# A nanobody against the allosteric domain of LeuA

The surface covered by the nanobody was a stretch of β-sheet bordered by a helix, with valines and aromatic rings lying among charged side chains. It belonged to the target, a bacterial protein containing the allosteric (dimerisation) domain of 2-isopropylmalate synthase, LeuA.

Target sequence: MRAGEDYPAADDLHLVDYKVRVVNTQAETAAKVRVVIDWHDASSGAYFGSVGVSENIIDASWLALVDAVEYKLLKETENK

Starting nanobody: QVQLQESGGGLVQAGDSLRLSCTTSGSISSFKSVGWFRQAPGEEREFGASINSYDDTNYADSVKGRFTISRDNAKNTVYLQMNSLKAEDTAVYYCAAAGFFYSGDPDLYDYWGQGTQVTVSS

Predicted complex (target, then binder):
């Protein structure tokens, strides 16, 4: 995986914890996986979490990473 | 079983301050984060503020600069200091705890208090 090359802000995000829960509602036909990742942002010193949901754990993990990068970029904009 | 108890709600006037407390039945350091959510009648539960075990804080834009979250591990308590209260802050305030550092999504929180009413009159 080369997330840092495609998302330079991700180079500063260090994984602290990784949790997976299968989520299932009676209204849905397929089980989904919810991935929650706890991050440390080396550039700001902050600790925060992000979430991805998909039928595929690798996709859910990728979505959580993208969510974390978007959150970091949003927070940087708010602080300028 | 984890139990959370909110206290400190009440009726105040616009511009007033109020401090909410959330006391846990066990060590608060066993949670990665504690947050405050609020719900006005007929509306969905809304993220207000959170604090994690590293004292990083997050605030909704609507309360940023007016509310301050803090914690006291010795008392197993998280506080929400609410300053410059407005009528739109009127809601039931819920304390919630999590095994993650931060999310504003209430569906991710497994532990909730029963809520404390805050009413801000104009």
């Amino acid at each position: 995986m080369r997330a840092g090359e495609d998302y330079p802000a991700a180079d500063d995000l260090h994984l602290v914890d990784y949790k997976v829960r299968v989520v299932n509602t009676q209204a849905e036909t397929a089980a989904k996986v919810r991935v929650v990742i706890d991050w440390h942002d080396a550039s700001s010193g902050a600790y925060f979490g992000s979430v991805g949901v998909s039928e595929n754990i690798i996709d859910a993990s990728w979505l959580a990473l993208v969510d974390a990068v978007e959150y970091k970029l949003l927070k940087e904009t708010e602080n300028k | 079983q984890v139990q959370l108890q909110e206290s400190g709600g009440g009726l105040v006037q616009a511009g007033d301050s109020l401090r909410l407390s959330c006391t846990t039945s066990g060590s608060i350091s066993s949670f990665k984060s504690v947050g405050w959510f609020r719900q006005a009648p007929g509306e969905e539960r809304e993220f207000g503020a959170s604090i994690n075990s590293y004292d990083d804080t997050n605030y909704a834009d609507s309360v940023k600069g007016r509310f301050t979250i803090s914690r006291d591990n010795a008392k197993n308590t998280v506080y929400l200091q609410m300053n410059s209260l407005k009528a739109e802050d009127t809601a039931v305030y819920y304390c919630a705890a999590a095994g993650f550092f931060y999310s504003g999504d209430p569906d991710l929180y497994d532990y909730w208090g029963q809520g404390t009413q805050v009413t801000v009159s104009s």

Nothing here was measured: the structures were predicted, and every binding outcome was inferred from them. Residues are numbered sequentially along each chain, not by an antibody scheme. Each candidate carried mutations in the nanobody and was compared with the parent sequence, the best design up to that point.

## The CDR3 aromatics and the CDR2 flank

Asn52Gly/Gly99Leu/Phe101Leu/Leu108Phe was predicted to weaken binding. In the parent's CDR3, Phe101 lay against target Val16, Asp38, Tyr47 and Phe48, and Leu108 against target Arg34 and Val51. The candidate could not be placed reliably, perhaps because leucine covered less surface than the ring at 101.

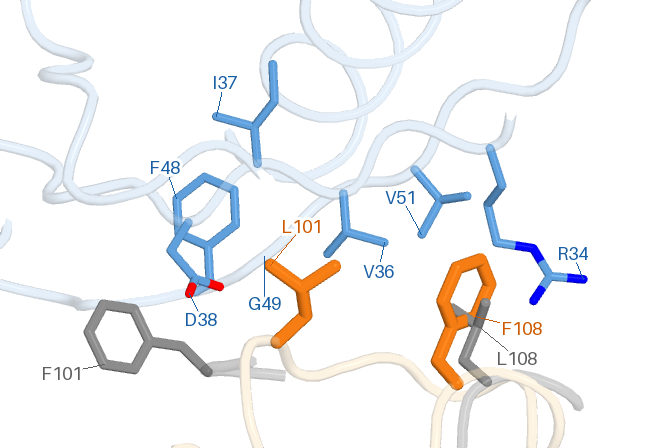
Phe101Leu and Leu108Phe overlaid on the parent's pose near target Arg34, Asp38 and Phe48, with old side chains gray, new ones orange and target residues blue. In every panel, a dashed line is a polar contact in that particular model; the text follows the consensus of the predictions, so the two can differ.

Tyr54Ser/Phe100Val/Phe101Tyr/Tyr102Glu was also inferior by the score. It removed the rings that had met target Tyr47 (from position 54), Val36 (from 100), and Phe48 and Tyr71 (from 102). Lost packing may explain why no convincing complex emerged.

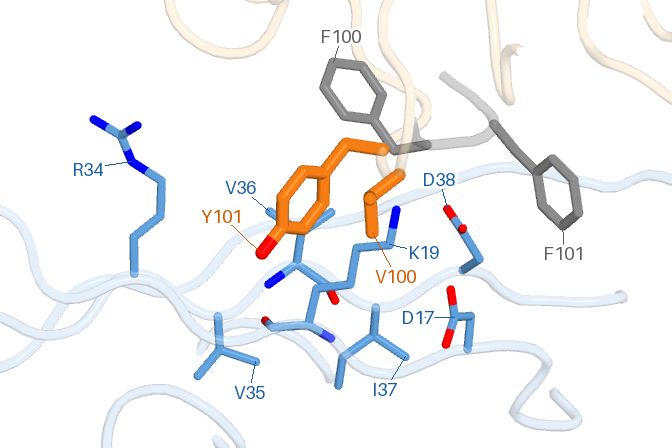
Phe101Tyr and Phe100Val overlaid on the parent's pose near target Lys19, Val36 and Asp38.

Predicted binding was weaker for Asn52Tyr/Asn58Met/Gly99Glu. In CDR2, Asn52 had hydrogen-bonded to the backbone of target Tyr47, and Asn58 to target Tyr71 and Lys75. Larger, less polar replacements probably suited these sites poorly, although their placement was uncertain.

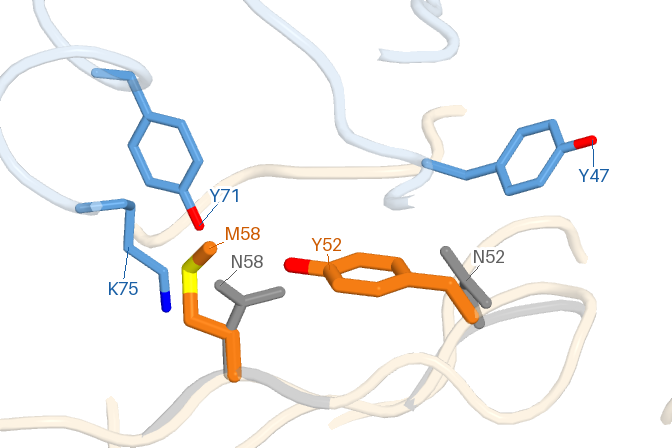
Asn58Met and Asn52Tyr overlaid on the parent's pose near target Tyr47, Tyr71 and Lys75.

Val34Met/Tyr54Phe/Gly99Asn/Gly104Arg was less likely to bind, by the model. Binder positions 34 and 104 had made no steady contact, Gly99 had bonded to target Lys19 through its backbone, and position 54 kept a ring. With no dependable new pose, the contacts left the loss unexplained.

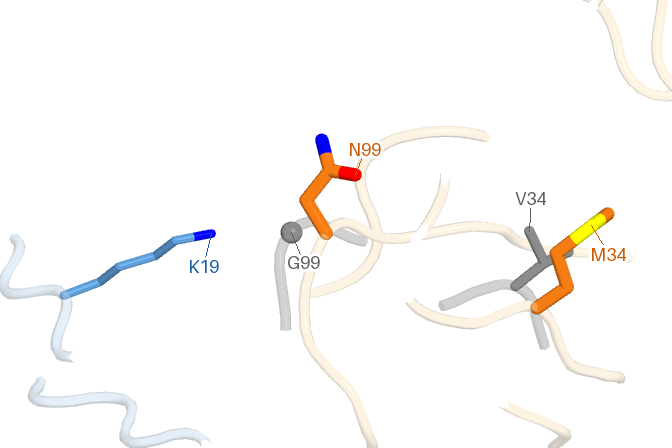
Gly99Asn and Val34Met, shown with target Lys19.

Tyr54Gln/Phe100Asp/Phe101Tyr weakened predicted binding. No clear arrangement emerged, but aspartate brought a charge to where Phe100 had covered target Val36, and burying a carboxylate against hydrocarbon is usually costly.

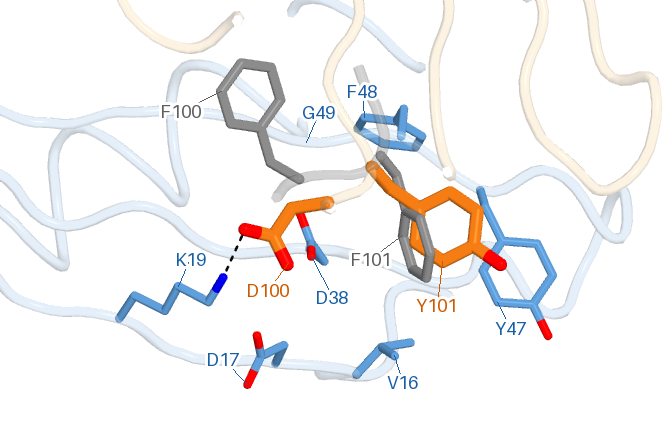
Phe101Tyr and Phe100Asp near target Lys19, Asp38 and Phe48.

By the score, Phe101Leu/Leu108Asn/Asp110Glu was inferior. It shrank one hydrophobic contact, made another polar and lengthened the acid that had paired with target Arg21. Any of these could have left the modelled complex unsettled.

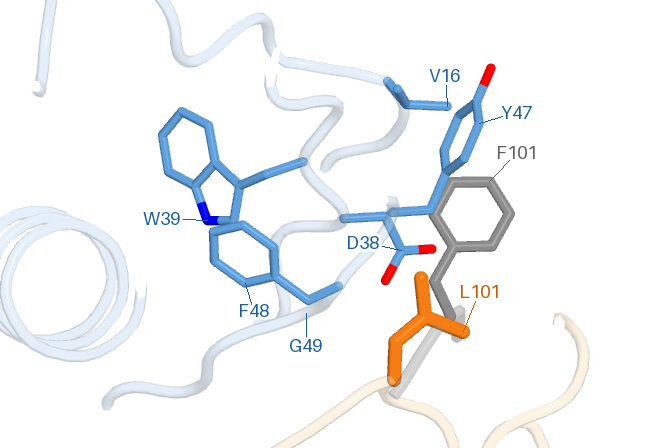
Phe101Leu near target Val16, Asp38, Tyr47 and Phe48.

Tyr54Phe/Asp56Ser/Leu108Pro/Asp110Ser was predicted to bind more weakly. Binder Asp56 had touched target Ala46 and bonded to the backbone of target Tyr47. The new geometry was uncertain, but serine at 110 could not supply a salt bridge, and proline may have distorted CDR3.

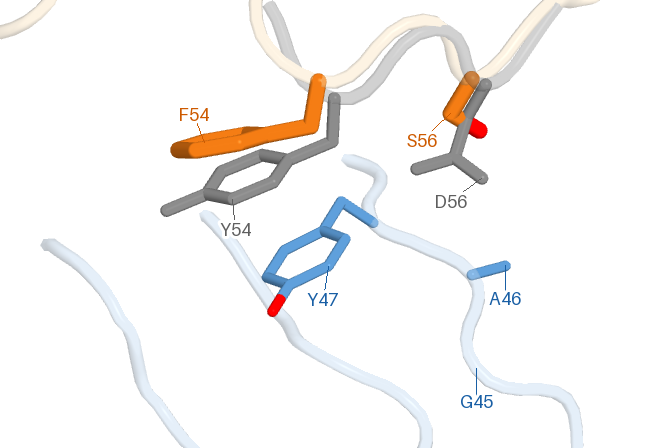
Tyr54Phe and Asp56Ser overlaid on the parent's pose near target Gly45, Ala46 and Tyr47.

The model rated Asp56Val/Phe101Tyr/Leu108Tyr less likely to bind and found no trustworthy placement. Valine removed a polar side chain from CDR2, while the tyrosines added hydroxyls and bulk that the packing sites may not have accommodated. The starting nanobody remained the parent sequence.

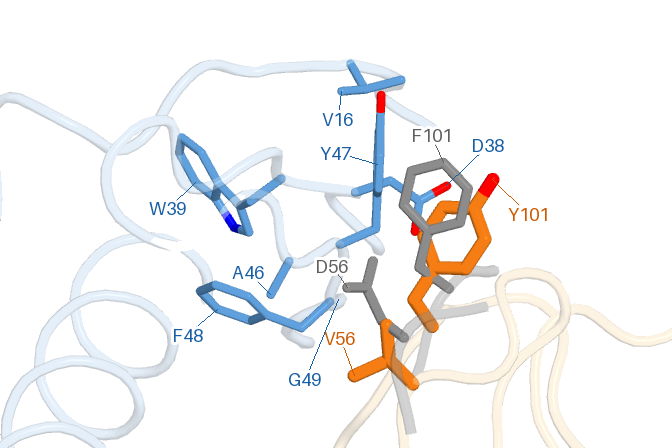
Phe101Tyr and Asp56Val near target Asp38, Ala46 and Tyr47.

Gly99Asn/Phe100Asn/Tyr102Phe was predicted to strengthen binding greatly, and it became the parent sequence. Asn99 kept the backbone bond to target Lys19, and Asn100 still rested on target Val36. The ring at 102 moved from target Phe48 and Tyr71 onto the strand at Gly49, Ser50 and Val51, while binder Phe101 gained a backbone-to-backbone hydrogen bond with target Gly49. Losing the hydroxyl may have helped the loop settle against that strand, but no mutation was tested alone.

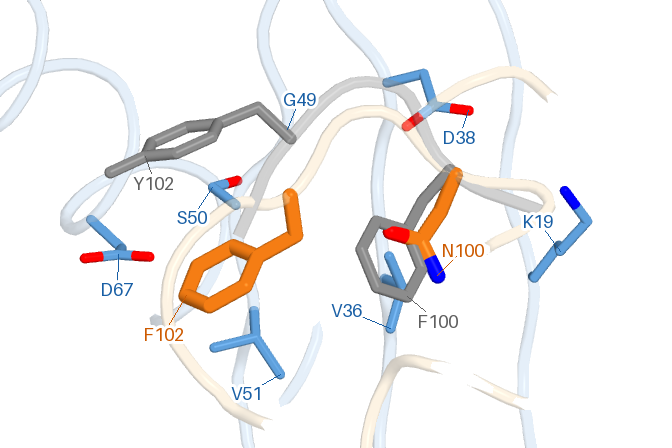
Tyr102Phe and Phe100Asn near target Val36, Gly49, Ser50 and Val51.

## The middle of CDR3 and the neighbouring loops

With Tyr54Lys/Asp105Asn/Asp107Ile, predicted binding was much weaker. Binder Tyr54 had leaned on target Tyr47, whereas Asp105 had no steady partner and Asp107 only grazed target Arg34. The candidate lacked a reliable pose, possibly through loss of the ring or of the loop's negative charges.

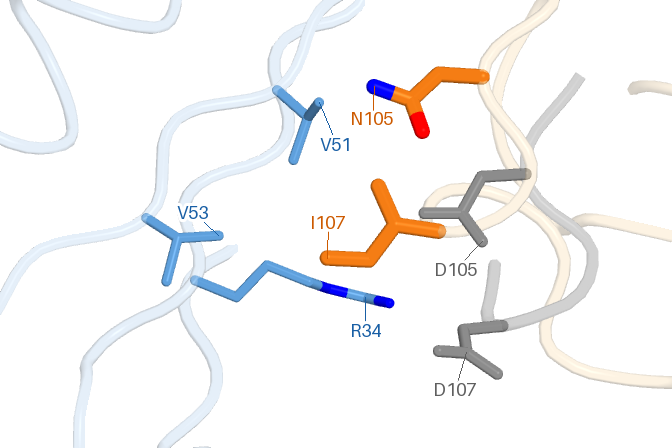
Asp107Ile and Asp105Asn near target Arg34, Val51 and Val53.

Thr57Tyr/Asp105Asn/Asp107Ile was far inferior by the score, and its placement was also unresolved. The backbone of Thr57 in CDR2 had bonded to target Lys75. Since binder Tyr54 was intact here, the shared aspartate replacements were a plausible cause of both losses, though their sparse contacts did not show why.

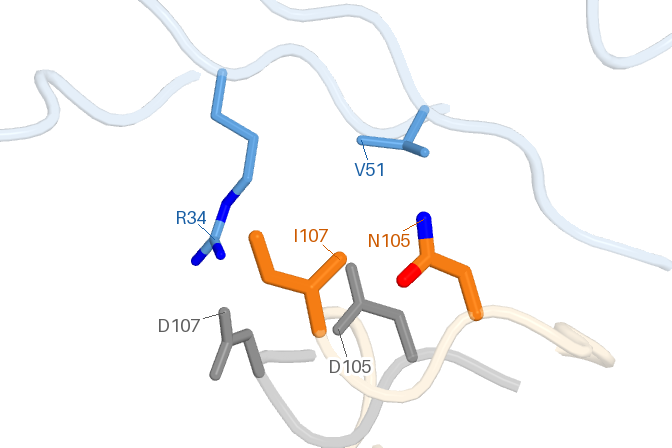
Asp107Ile and Asp105Asn near target Arg34 and Val51.

Lys32Asn/Asn58Phe/Phe102Thr was much less likely to bind, by the model. It gave up the CDR1 charge that paired with target Asp17 and Asp38, the amide that bonded to target Tyr71 and Lys75, and the ring lying along the strand. No credible complex remained to distinguish these effects.

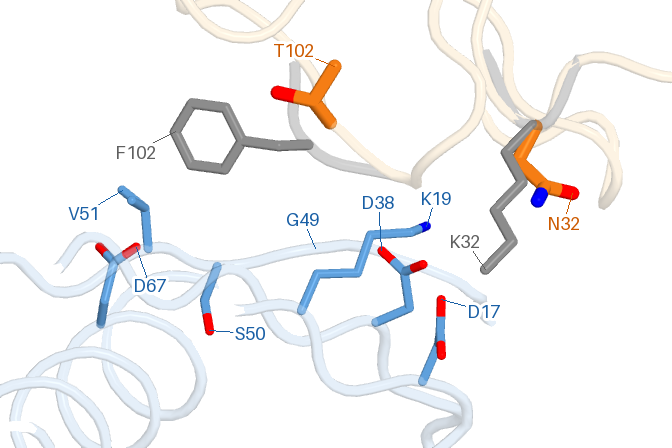
Phe102Thr and Lys32Asn overlaid on the parent's pose near target Asp17, Asp38 and Val51.

With Tyr54Lys/Gly104Leu/Asp105Asn/Asp107Ile, predicted binding was stronger, and all four mutations were carried forward. Leu104 reached Tyr71 on the target helix, where glycine had made no steady contact. Asn105 met target Val51, and Ile107 lay against target Arg34 and formed a backbone hydrogen bond with it. Binder Asn100 gained a hydrogen bond to target Asp38, while positions 54 and 56 let go of target Tyr47.

This candidate differed from the much inferior Tyr54Lys/Asp105Asn/Asp107Ile only by Gly104Leu, so leucine made the difference in this background. It probably anchored the loop on the tyrosine ring, and replacing glycine may also have reduced flexibility.

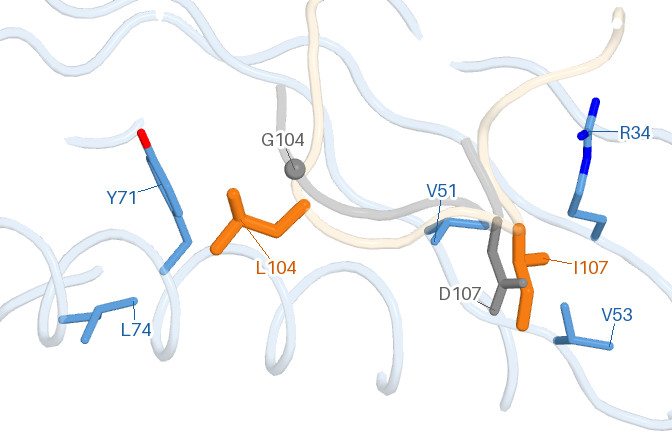
Asp107Ile and Gly104Leu near target Arg34, Val51 and Tyr71, with the previous parent overlaid on the new pose.

## CDR3 across the sheet

Phe102Tyr/Ser103Asn/Ile107Phe/Leu108Val was predicted to weaken binding sharply. In the new parent sequence, Phe102 lay against target Phe48 and Tyr71 and shared a backbone bond with target Gly49; tyrosine instead rested along target Gly49 to Val51. Leu108 had spanned that stretch and target Val36, but valine reached only Val51. Phe107 preserved the contacts with target Arg34, position 103 stayed marginal, and binder Asn100 lost its hold on target Asp38. The shorter side chain at 108 and the restored hydroxyl were both plausible contributors.

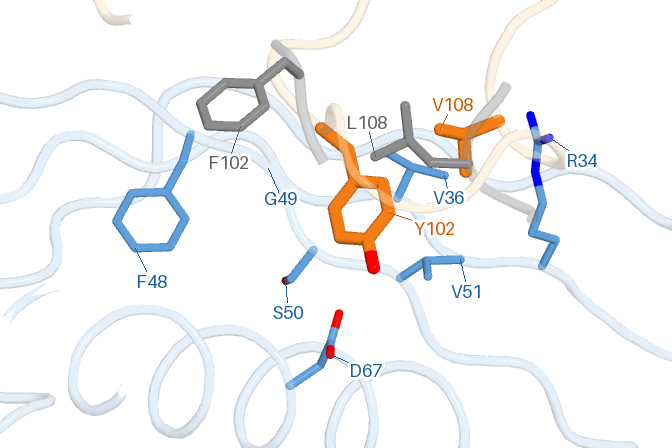
Phe102Tyr and Leu108Val near target Val36, Phe48, Gly49 and Val51.

Asn58Asp/Phe101Ala/Ile107Pro proved far inferior by the score and gave no dependable pose. Binder Asn58 by then only brushed target Tyr71, so the CDR3 changes seemed likelier causes. Alanine could not cover target Asp38, Tyr47 and Phe48 as the ring had, and proline may have disrupted the backbone bond to target Arg34.

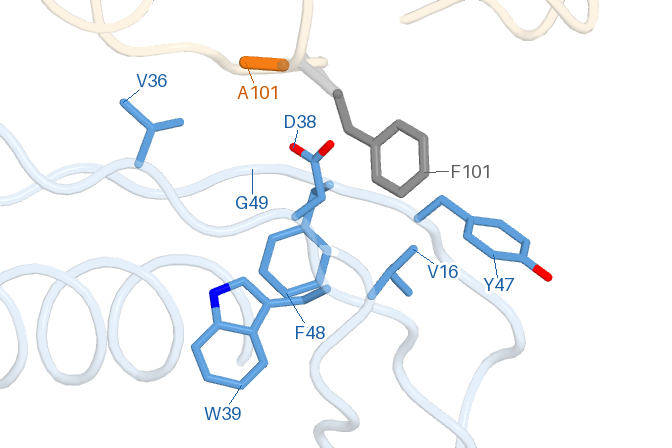
Phe101Ala overlaid on the parent's pose near target Asp38, Tyr47 and Phe48.

By the model, Asn100Lys/Phe101Leu/Ser103His/Leu108Thr was much less likely to bind. Lysine might in principle have paired with target Asp38, but no well-defined complex appeared. Losing the amide at 100, the ring at 101 and leucine's broad contact with the sheet may have outweighed any such attraction.

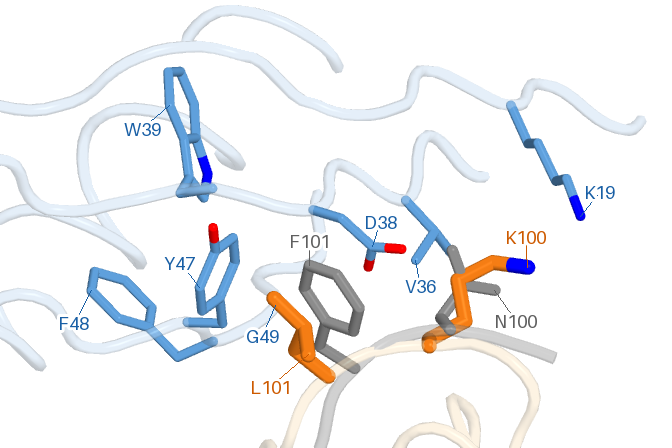
Phe101Leu and Asn100Lys near target Lys19, Val36, Asp38 and Phe48.

Predicted binding was far weaker for Asn99Leu/Asn100Leu/Phe102Ile/Asp110Ile. Although the pose was uncertain, aliphatic side chains could reproduce neither the amide's hydrogen bonding at 100 nor the salt bridges from Asp110 to target Arg21 and Arg34. The ring at 102 was lost as well.

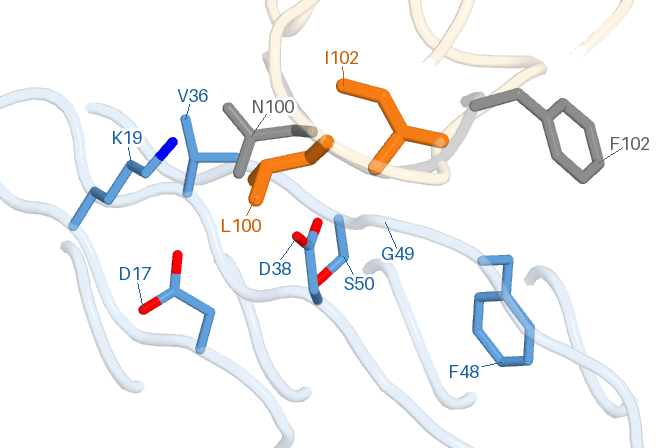
Asn100Leu and Phe102Ile overlaid on the parent's pose near target Val36, Asp38 and Phe48.

## The interface as a whole

The best design overall carried Tyr54Lys/Gly99Asn/Phe100Asn/Tyr102Phe/Gly104Leu/Asp105Asn/Asp107Ile. Its predicted binding was far stronger than that of the starting nanobody, and its interface was modelled with moderate confidence.

Final nanobody: QVQLQESGGGLVQAGDSLRLSCTTSGSISSFKSVGWFRQAPGEEREFGASINSKDDTNYADSVKGRFTISRDNAKNTVYLQMNSLKAEDTAVYYCAAANNFFSLNPILYDYWGQGTQVTVSS

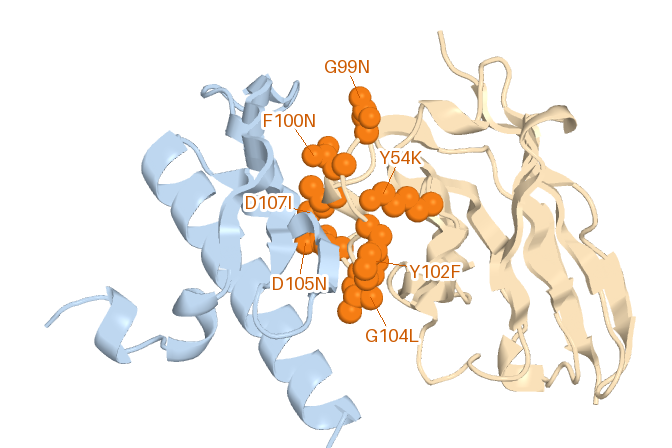
The whole final complex, with the target pale blue, the binder pale orange and side chains that differ from the start as orange spheres.

The predictions favored an interface carried by CDR3, with hydrophobic side chains reaching both sheet and helix. Phenylalanines at 101 and 102 covered the region around target Phe48, Leu108 spanned target Val36 and Val51, and Ile107 lay on target Arg34. Leucine at 104, against target Tyr71, had the most direct support, since the other preferences came from grouped mutations.

Around this core, the favored design matched polar groups to their partners: Lys32 and a small amide at 100 for target Asp38, and Asp110 for target Arg21 and Arg34. Backbone hydrogen bonds tied the loop to the sheet, and the CDR2 contacts with target Tyr47 were dispensable in that setting.

The predictions disfavored candidates that replaced Phe101, even with tyrosine, or that removed the ring at 102, exchanged Leu108 or Asp110, or put proline in CDR3. Replacing both aspartates at 105 and 107 was favored only in the company of Leu104.